The target was a bacterial MoaD/ThiS family protein.

Target sequence: MNLTVFYFGLLAERRGLSEERLTTSATTPAALYAELDARHGLGLATSDFRAAVNDEFVAWDHPLSENDSVALLPPMSGG

Starting antibody Fv, numbered sequentially along each chain: VH: QVQLVQSGGGVVQPGRSLKLSCLASGYKLSPYFMNWVKQRPGRGLEWIGRILSLIDLVHYNQDFKDRFTISRDKSKNTLYLQMNSLRPEDTAVYYCARGNETYISDWGQGTLVTVSS VL: DIQMTQSPSTLSASVGDRVTITCKASENINKYLSWYQQKPGKAPKLLIYGASNLQTGVPSRFSGSGSGTDFTLTISSLQPDDFATYYCGQTYSLPFTFGQGTKVEVK

Co-folded model of the target and the binder:
């Protein structure tokens, strides 16, 4: 499955980039983030930020589709 | 192909308001930061602020945030700059520009605003 | 705010010349530096991002180098299309700031 991932805030800092296209076997944002965290040492729990898929906030178990855009976003009340 | 088409400029008297528009085509605004940048005649570029459309997150240069408001209409894929209490020093070309968190990549054609008494 | 200072302000050159423009940040901005080209009546065009990454569609005669506070844009062999004003801009911290510009004009 090919996806585009957007990183914001601390996640962009830790990943070292803000946008990438990647290939994954993950089918949910939770599985995708676990893979990216393991690979890049992102270090945040999913309770600390939100996922959006194709412009819509989603649950972490939301099904992903080919060519989805996945955004990993800071908390709404961040400072 | 990314295109940003700007409109809404013109000549306006001091103290008045003006709303600039920036229509995005070839992509959705939501996953990108959209920026506004000012360029006065004979001067360099000055960043006004940006919006991340997905979460309505706006960052302002403090020099502008008391009079300028950045907003968007997701259904029209359009970015706005509301400029209030306009002054002669606001006479400039205003650019909208697409970016990610770390750089600005694509610029609209610019909109001239002239504030004269 | 991070101040960006370009040198020189104006540069006269001939087709075929090697052109070097420098940009200095008032504090460390890592590699969060971009270079833009602007012609009269036109919008800025991104040339280089992340200090040294060439934007798609930009000719390979353009290159960028540097990190921290000192950055350089180089045009290896100036072409007629390259007479323009060049700006650097930092995106390390808000507010984003730009250098004052370097006008490259025909000798």
């Amino acid at each position: 499955m090919n996806l585009t991932v957007f990183y914001f805030g601390l996640l962009a800092e830790r990943r070292g980039l803000s946008e990438e296209r990647l290939t994954t076997s993950a089918t949910t944002p939770a599985a995708l983030y676990a893979e990216l965290d393991a690979r890049h040492g992102l270090g945040l729990a999913t309770s600390d930020f939100r996922a959006a898929v194709n412009d819509e906030f989603v649950a972490w178990d939301h099904p992903l589709s080919e060519n989805d855009s996945v955004a990993l976003l800071p908390p709404m009340s961040g400072g | 192909q990314v295109q940003l088409v700007q409109s809404g400029g013109g000549v306006v008297q001091p103290g008045r308001s003006l709303k600039l528009s920036c229509l995005a085509s070839g992509y959705k605004l939501s996953p990108y930061f959209m920026n506004w940048v000012k360029q006065r005649p004979g001067r360099g570029l000055e960043w006004i602020g940006r919006i991340l459309s997905l979460i309505d997150l706006v960052h302002y240069n403090q020099d502008f945030k008391d009079r300028f408001t950045i907003s968007r209409d997701k259904s029209k894929n359009t970015l706005y700059l509301q400029m209030n209490s306009l002054r002669p020093e606001d006479t400039a070309v205003y650019y909208c520009a697409r970016g990610n968190e770390t750089y600005i990549s694509d610029w609209g054609q610019g909109t001239l605003v002239t504030v004269s008494s | 705010d991070i101040q960006m200072t370009q040198s020189p302000s104006t540069l006269s050159a001939s087709v075929g010349d090697r052109v070097t423009i420098t940009c200095k940040a008032s504090e460390n901005i890592n590699k969060y530096l971009s270079w833009y080209q602007q012609k009269p009546g036109k919008a800025p065009k991104l040339l280089i991002y992340g200090a040294s990454n060439l934007q798609t569609g930009v000719p390979s005669r353009f290159s960028g180098s540097g990190s921290g506070t000192d950055f350089t844009l180089t045009i290896s062999s100036l072409q007629p299309d390259d007479f323009a004003t060049y700006y650097c801009g930092q995106t390390y911290s808000l507010p984003f700031t730009f250098g004052q510009g370097t006008k490259v004009e025909v000798k």

The structures and effects described here all came from a prediction model rather than from measurement, and real binding may differ.

We began with a trial of F to K at heavy-chain position 33, in CDR-H1, and it ranked lower than the starting design. The phenylalanine had rested against F8, on a strand of the target. With lysine, the model could not place the antibody with confidence. A flexible, charged side chain was probably a poor replacement in a pairing of aromatic rings, so the starting design remained the parent, the best design so far.

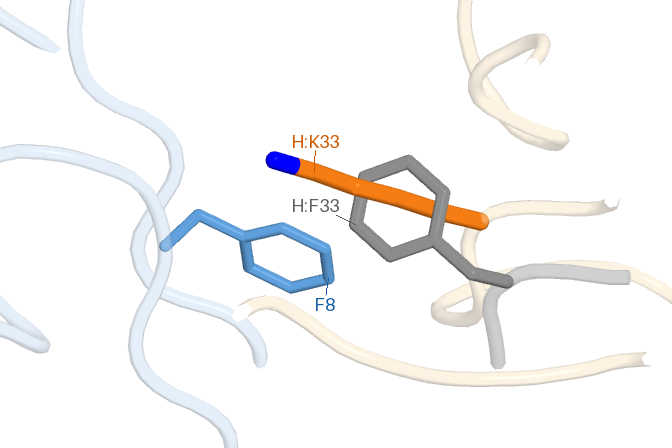
F to K at heavy-chain position 33 beside target F8, with the old side chain in gray, the new one in orange and target residues in blue. The close-ups each come from a single predicted structure, whose polar contacts are dashed; only those that persist from model to model count as bonds in the text.

The next trial changed T to I at heavy-chain position 102, in CDR-H3. Computed binding went up. Threonine had only grazed target S18, whereas isoleucine settled against its neighbor in the loop, L17. The somewhat larger side chain seemed to reach a hydrophobic partner that had gone unused, and this design became the parent.

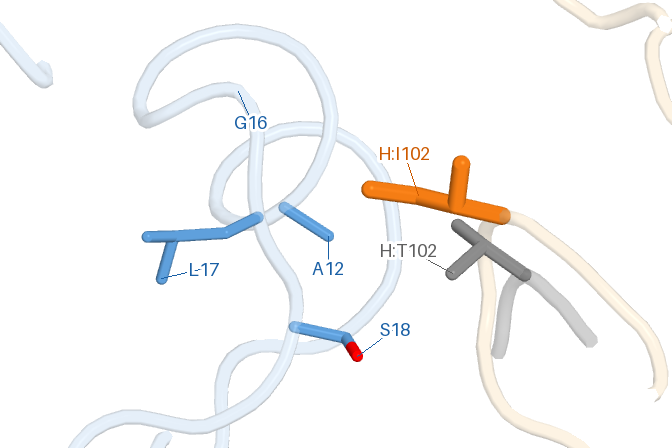
T to I at heavy-chain position 102, with target A12, G16, L17 and S18.

Staying in CDR-H3, N to R at heavy-chain position 100 was predicted to bind far worse. Asparagine had lain against target S18 and formed a hydrogen bond with it. The arginine design had no reliable placement, so we had no new contacts to inspect, but a long side chain may have been hard to fit where a short one already reached its partner. Asparagine stayed.

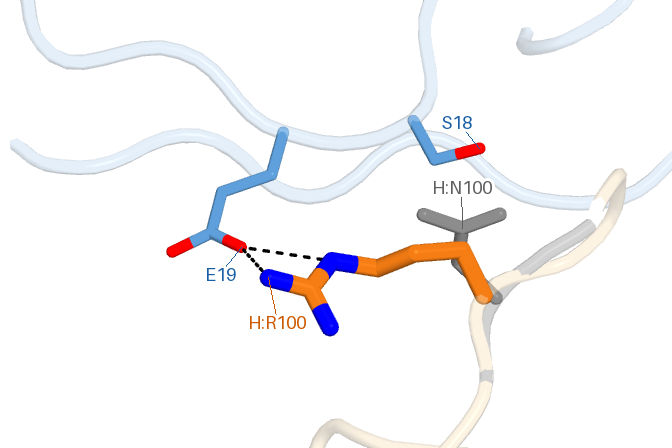
N to R at heavy-chain position 100, with target S18 and E19.

Next door, E to Y at heavy-chain position 101 came out behind in the prediction. In the parent, glutamate touched target F8 and the helix residue A12, and it made a hydrogen bond to the backbone of G9. Tyrosine might look like a natural partner for F8, yet it left the binding geometry uncertain. Its rigid ring probably could not reproduce that blend of packing and backbone bonding, and the substitution was dropped.

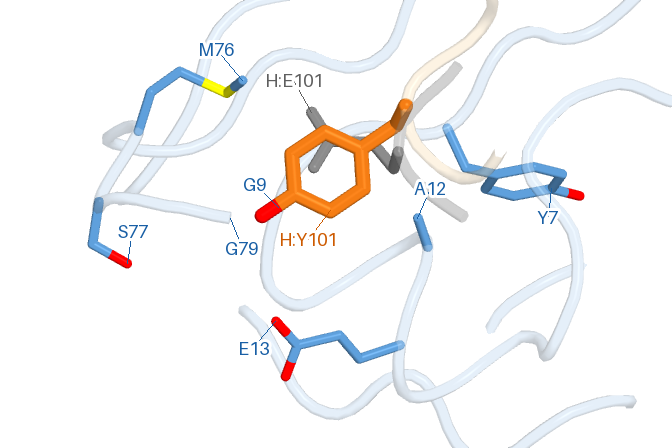
E to Y at heavy-chain position 101, with target residues including G9, A12 and E13.

In CDR-H2, the trial of L to W at heavy-chain position 54 gave a much poorer predicted binder. Leucine had nestled against target A52, D55 and L73. With tryptophan, no dependable model of the complex emerged. Both residues are hydrophobic, which suggested a problem of size or shape, and the parent kept its leucine.

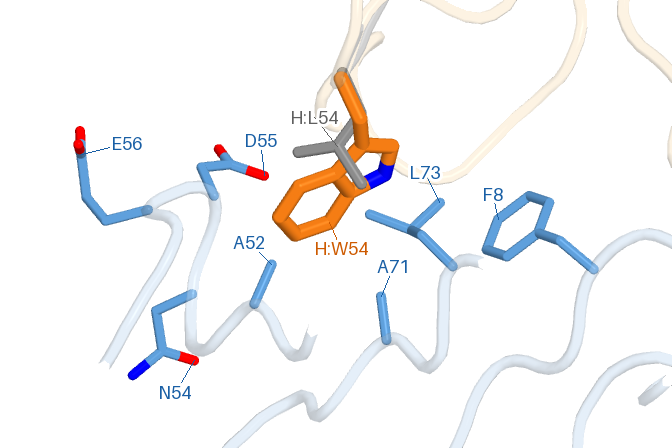
L to W at heavy-chain position 54, with target residues including A52, D55 and L73.

We returned to heavy-chain position 100 for N to Q, which ranked lower than the parent. Glutamine still touched target S18, but the hydrogen bond was gone. It carries the same amide as asparagine on a chain one carbon longer, so this mild substitution was informative. Together with the arginine result, it suggested that the amide had to sit at just the distance asparagine provided.

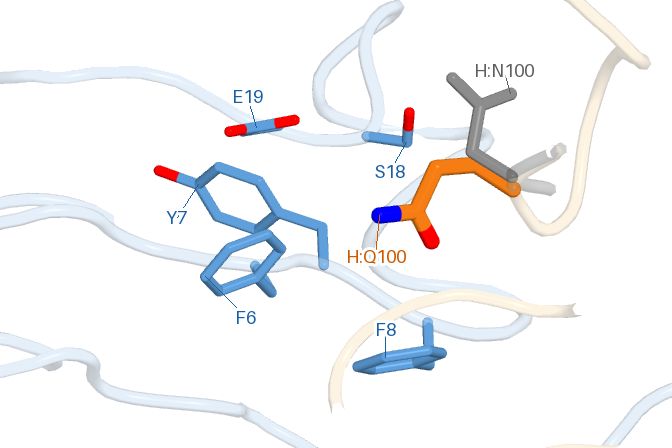
N to Q at heavy-chain position 100, with target residues including S18 and E19.

With Y to N at heavy-chain position 32, in CDR-H1, computed binding went down sharply. Tyrosine had lain against the target strand residues F6 and E19, while also forming a hydrogen bond to E19. The asparagine design could not be positioned convincingly. Although asparagine can make hydrogen bonds, it presumably lacked the reach and the broad ring to serve both partners, so tyrosine was retained.

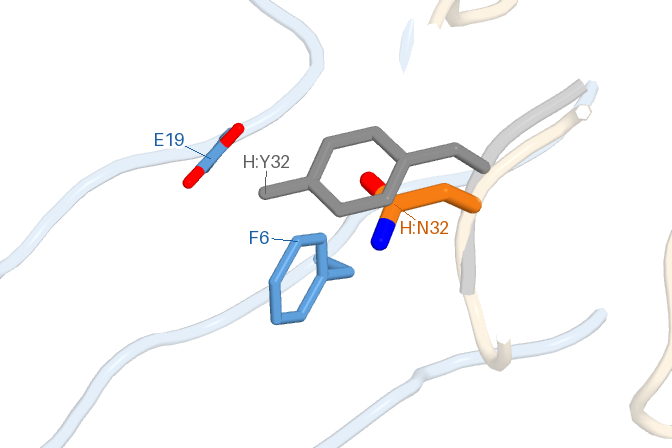
Y to N at heavy-chain position 32, with target F6 and E19.

Over in CDR-L1, the trial of Y to K at light-chain position 32 came out ahead in the prediction. This tyrosine had merely brushed E13, on the target's helix. Lysine formed a salt bridge with that glutamate, and turning a marginal contact into a pairing of opposite charges was the likely source of the gain. The lysine joined heavy-chain I102 in the new parent.

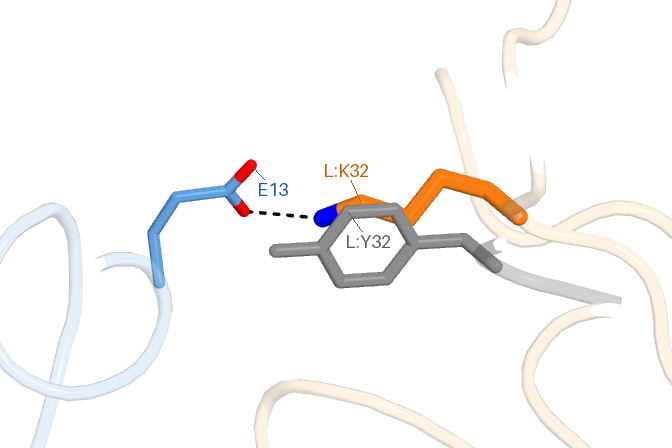
Y to K at light-chain position 32, with target E13.

Then came K to R at heavy-chain position 28, in CDR-H1, which was predicted to bind far better. Lysine had hardly met target D55. Arginine lay against that aspartate, formed a salt bridge with it and made a hydrogen bond to target S69. Nearby, heavy-chain S30 regained a contact with D55 seen in the starting design.

The charge had not changed, so the advantage probably came from arginine's longer reach and its flat guanidinium group, which can donate hydrogen bonds in several directions. This substitution was carried forward too.

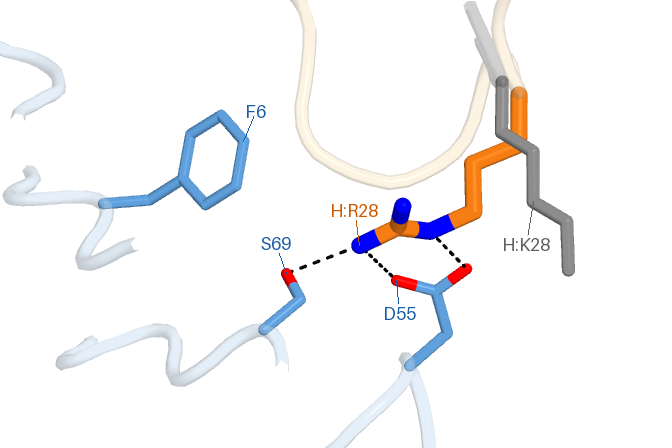
K to R at heavy-chain position 28, with target F6, D55 and S69.

Further along that loop, P to L at heavy-chain position 31 made a poorer predicted binder. Leucine touched target F6 just as proline had, but heavy-chain S30 lost its contact with target D55. Proline restricts the backbone, so it may have been holding CDR-H1 in a useful shape as well as supplying a contact. The parent was unchanged.

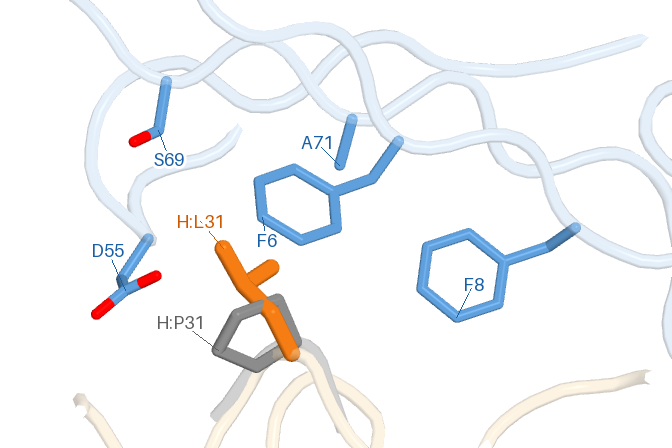
P to L at heavy-chain position 31, with target residues including F6 and D55.

Another trial at heavy-chain position 54, L to F, ranked far lower. Phenylalanine kept leucine's contacts with target A52, D55 and L73 and even added A71. However, the neighboring heavy-chain I55 no longer touched target L73. As with tryptophan, the likely reading was that an aromatic ring fitted this site badly, here at the expense of a neighbor's packing. Leucine stayed again.

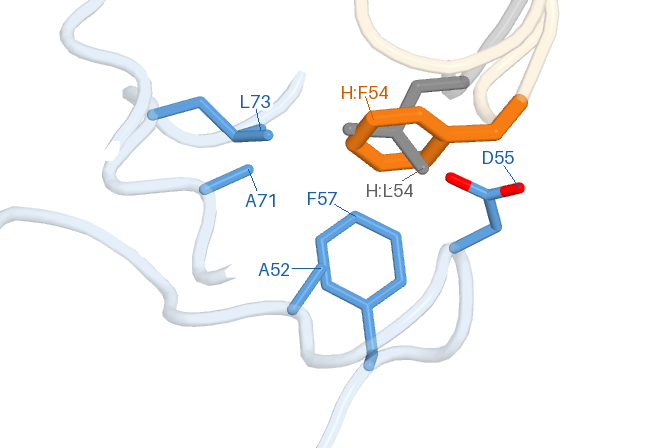
L to F at heavy-chain position 54, with target A52, D55, F57, A71 and L73.

For R to Y at heavy-chain position 28, the prediction came out well behind the parent. Arginine's links to target D55 and S69 disappeared, and tyrosine found no lasting partner. Over in CDR-H3, heavy-chain E101 also lost its hydrogen bond to the backbone of target G9. That more distant loss suggested that arginine had helped to seat the antibody as a whole, and it was retained.

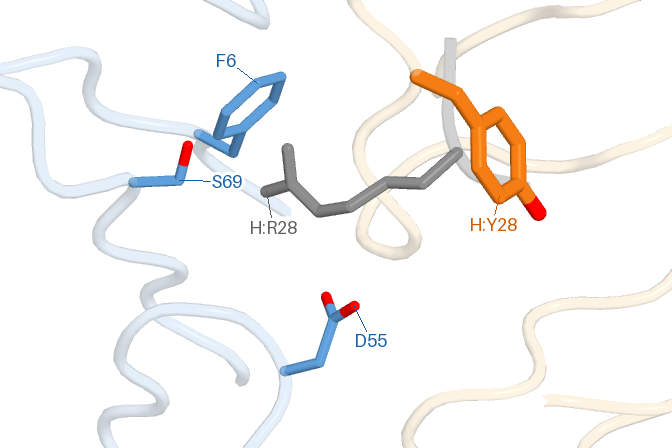
R to Y at heavy-chain position 28, with target F6, D55 and S69.

The trial of I to H at heavy-chain position 102 left computed binding about level. Histidine preserved the contact with target L17, added contacts with A12 and S18, and formed a hydrogen bond to S18. Meanwhile, heavy-chain N100 lost its own hydrogen bond to that serine. The gains and the loss appeared to cancel, so the parent kept isoleucine. What both residues offered over the original threonine was contact with L17.

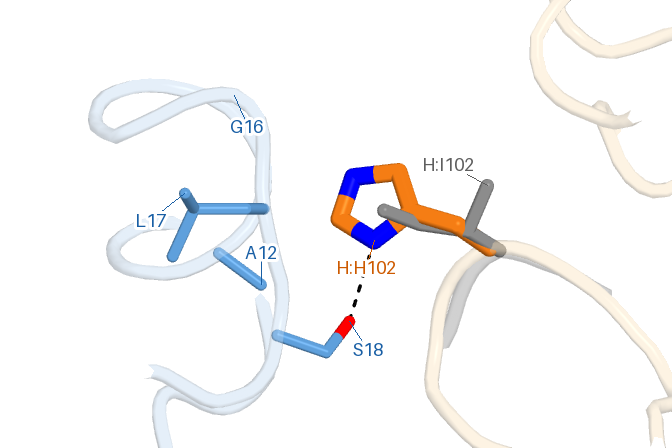
I to H at heavy-chain position 102, with target A12, G16, L17 and S18.

At light-chain position 32, K to Y restored the starting residue and was predicted to bind worse. The salt bridge to target E13 gave way to the same glancing contact as before. This supported the idea that the charge pairing still mattered with heavy-chain R28 in place, and lysine remained.

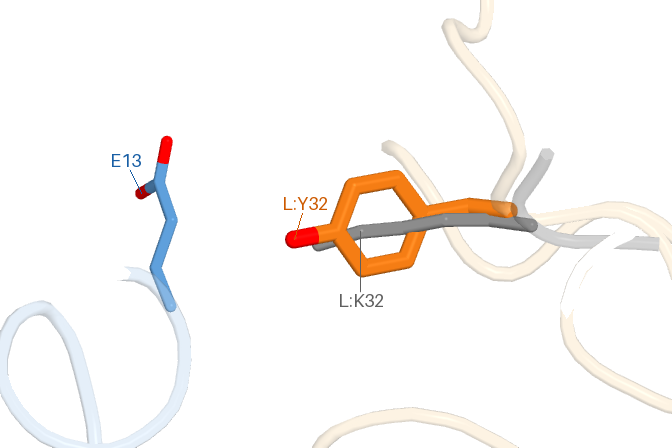
K to Y at light-chain position 32, with target E13.

Back at heavy-chain position 31, the substitution P to F ranked lower. Where proline had touched target F6, phenylalanine spread across F6, A52, V53, N54, S69, V70 and A71. Heavy-chain L54 also gained a contact with target F57. These contacts did not explain the outcome. The loss of proline's backbone constraint may have outweighed the broader footprint, and the substitution was set aside.

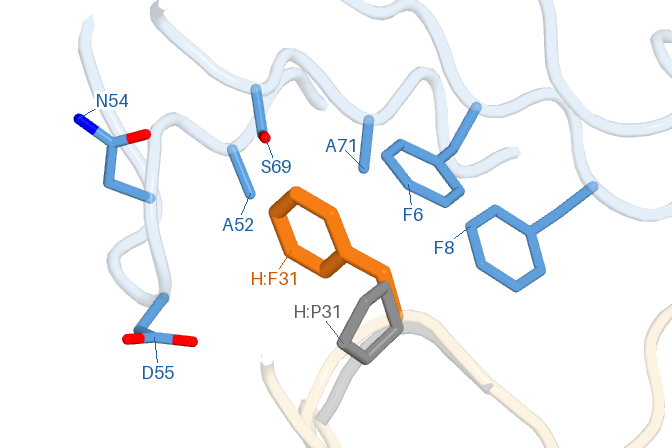
P to F at heavy-chain position 31, with target residues including F6, A52, N54, S69 and A71.

With P to G at heavy-chain position 31, computed binding went down steeply. Glycine had no side chain to lay against target F6, and the model could not settle on a trustworthy arrangement. Leucine and phenylalanine had at least preserved the F6 contact, whereas glycine probably gave up both the packing and the rigidity. Proline stayed.

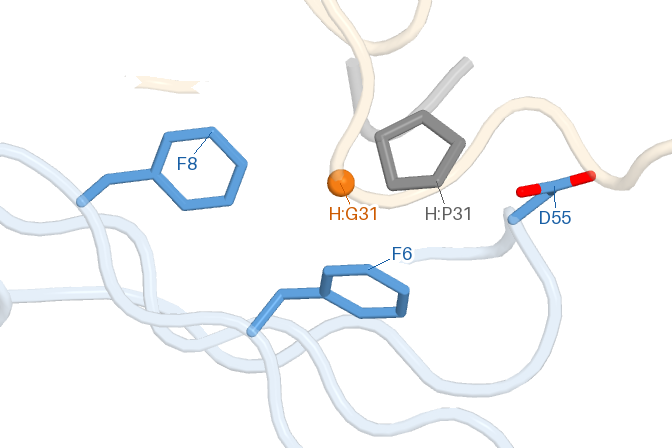
P to G at heavy-chain position 31, with target F6, F8 and D55.

The best design overall therefore carried T to I at heavy-chain position 102, K to R at heavy-chain position 28 and Y to K at light-chain position 32. It ranked far higher than the starting design, and its interface was predicted with confidence.

Final sequences: VH: QVQLVQSGGGVVQPGRSLKLSCLASGYRLSPYFMNWVKQRPGRGLEWIGRILSLIDLVHYNQDFKDRFTISRDKSKNTLYLQMNSLRPEDTAVYYCARGNEIYISDWGQGTLVTVSS VL: DIQMTQSPSTLSASVGDRVTITCKASENINKKLSWYQQKPGKAPKLLIYGASNLQTGVPSRFSGSGSGTDFTLTISSLQPDDFATYYCGQTYSLPFTFGQGTKVEVK

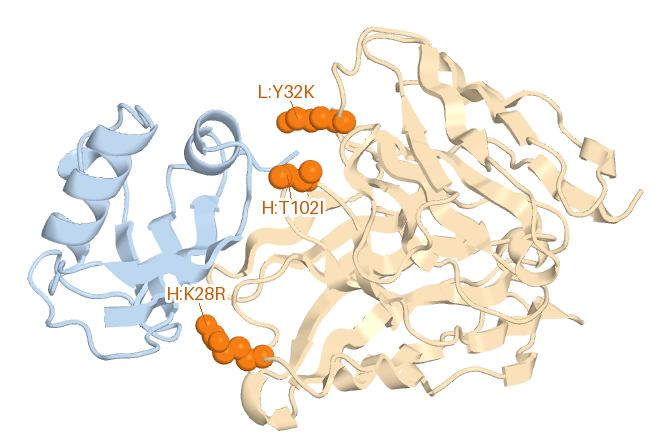
The whole final complex, with the target in pale blue, the antibody in pale orange and the side chains that differ from the start as orange spheres.

So what did this target want from a binder? The predictions favored close hydrophobic packing on its strands: heavy-chain P31 and Y32 against target F6, heavy-chain F33 and L52 against target F8, and heavy-chain L54 and I55 around target L73. Heavy-chain I55 and L57 also covered target M76, although positions 52, 55 and 57 were never varied. Position 31 did best with rigid proline, 32 and 33 with their aromatic rings, and 54 with leucine.

Around that core, the predictions favored well-placed polar groups. Heavy-chain Y32 bonded to target E19, the short amide of heavy-chain N100 to target S18, and heavy-chain E101 to the backbone of target G9. The gains all came where a side chain had scarcely reached the target. Heavy-chain position 28 wanted arginine for target D55 and S69, light-chain position 32 wanted lysine for target E13, and heavy-chain position 102 wanted a residue that reached target L17, either isoleucine or histidine.

In the heavy chain, the predictions argued against aromatic rings at 28, 54 and 101, longer side chains at 100, and giving up the proline at 31 or the rings at 32 and 33. They favored giving an underused residue a suitable partner while preserving the contacts around it, since touching more of the target did not by itself make a better predicted binder.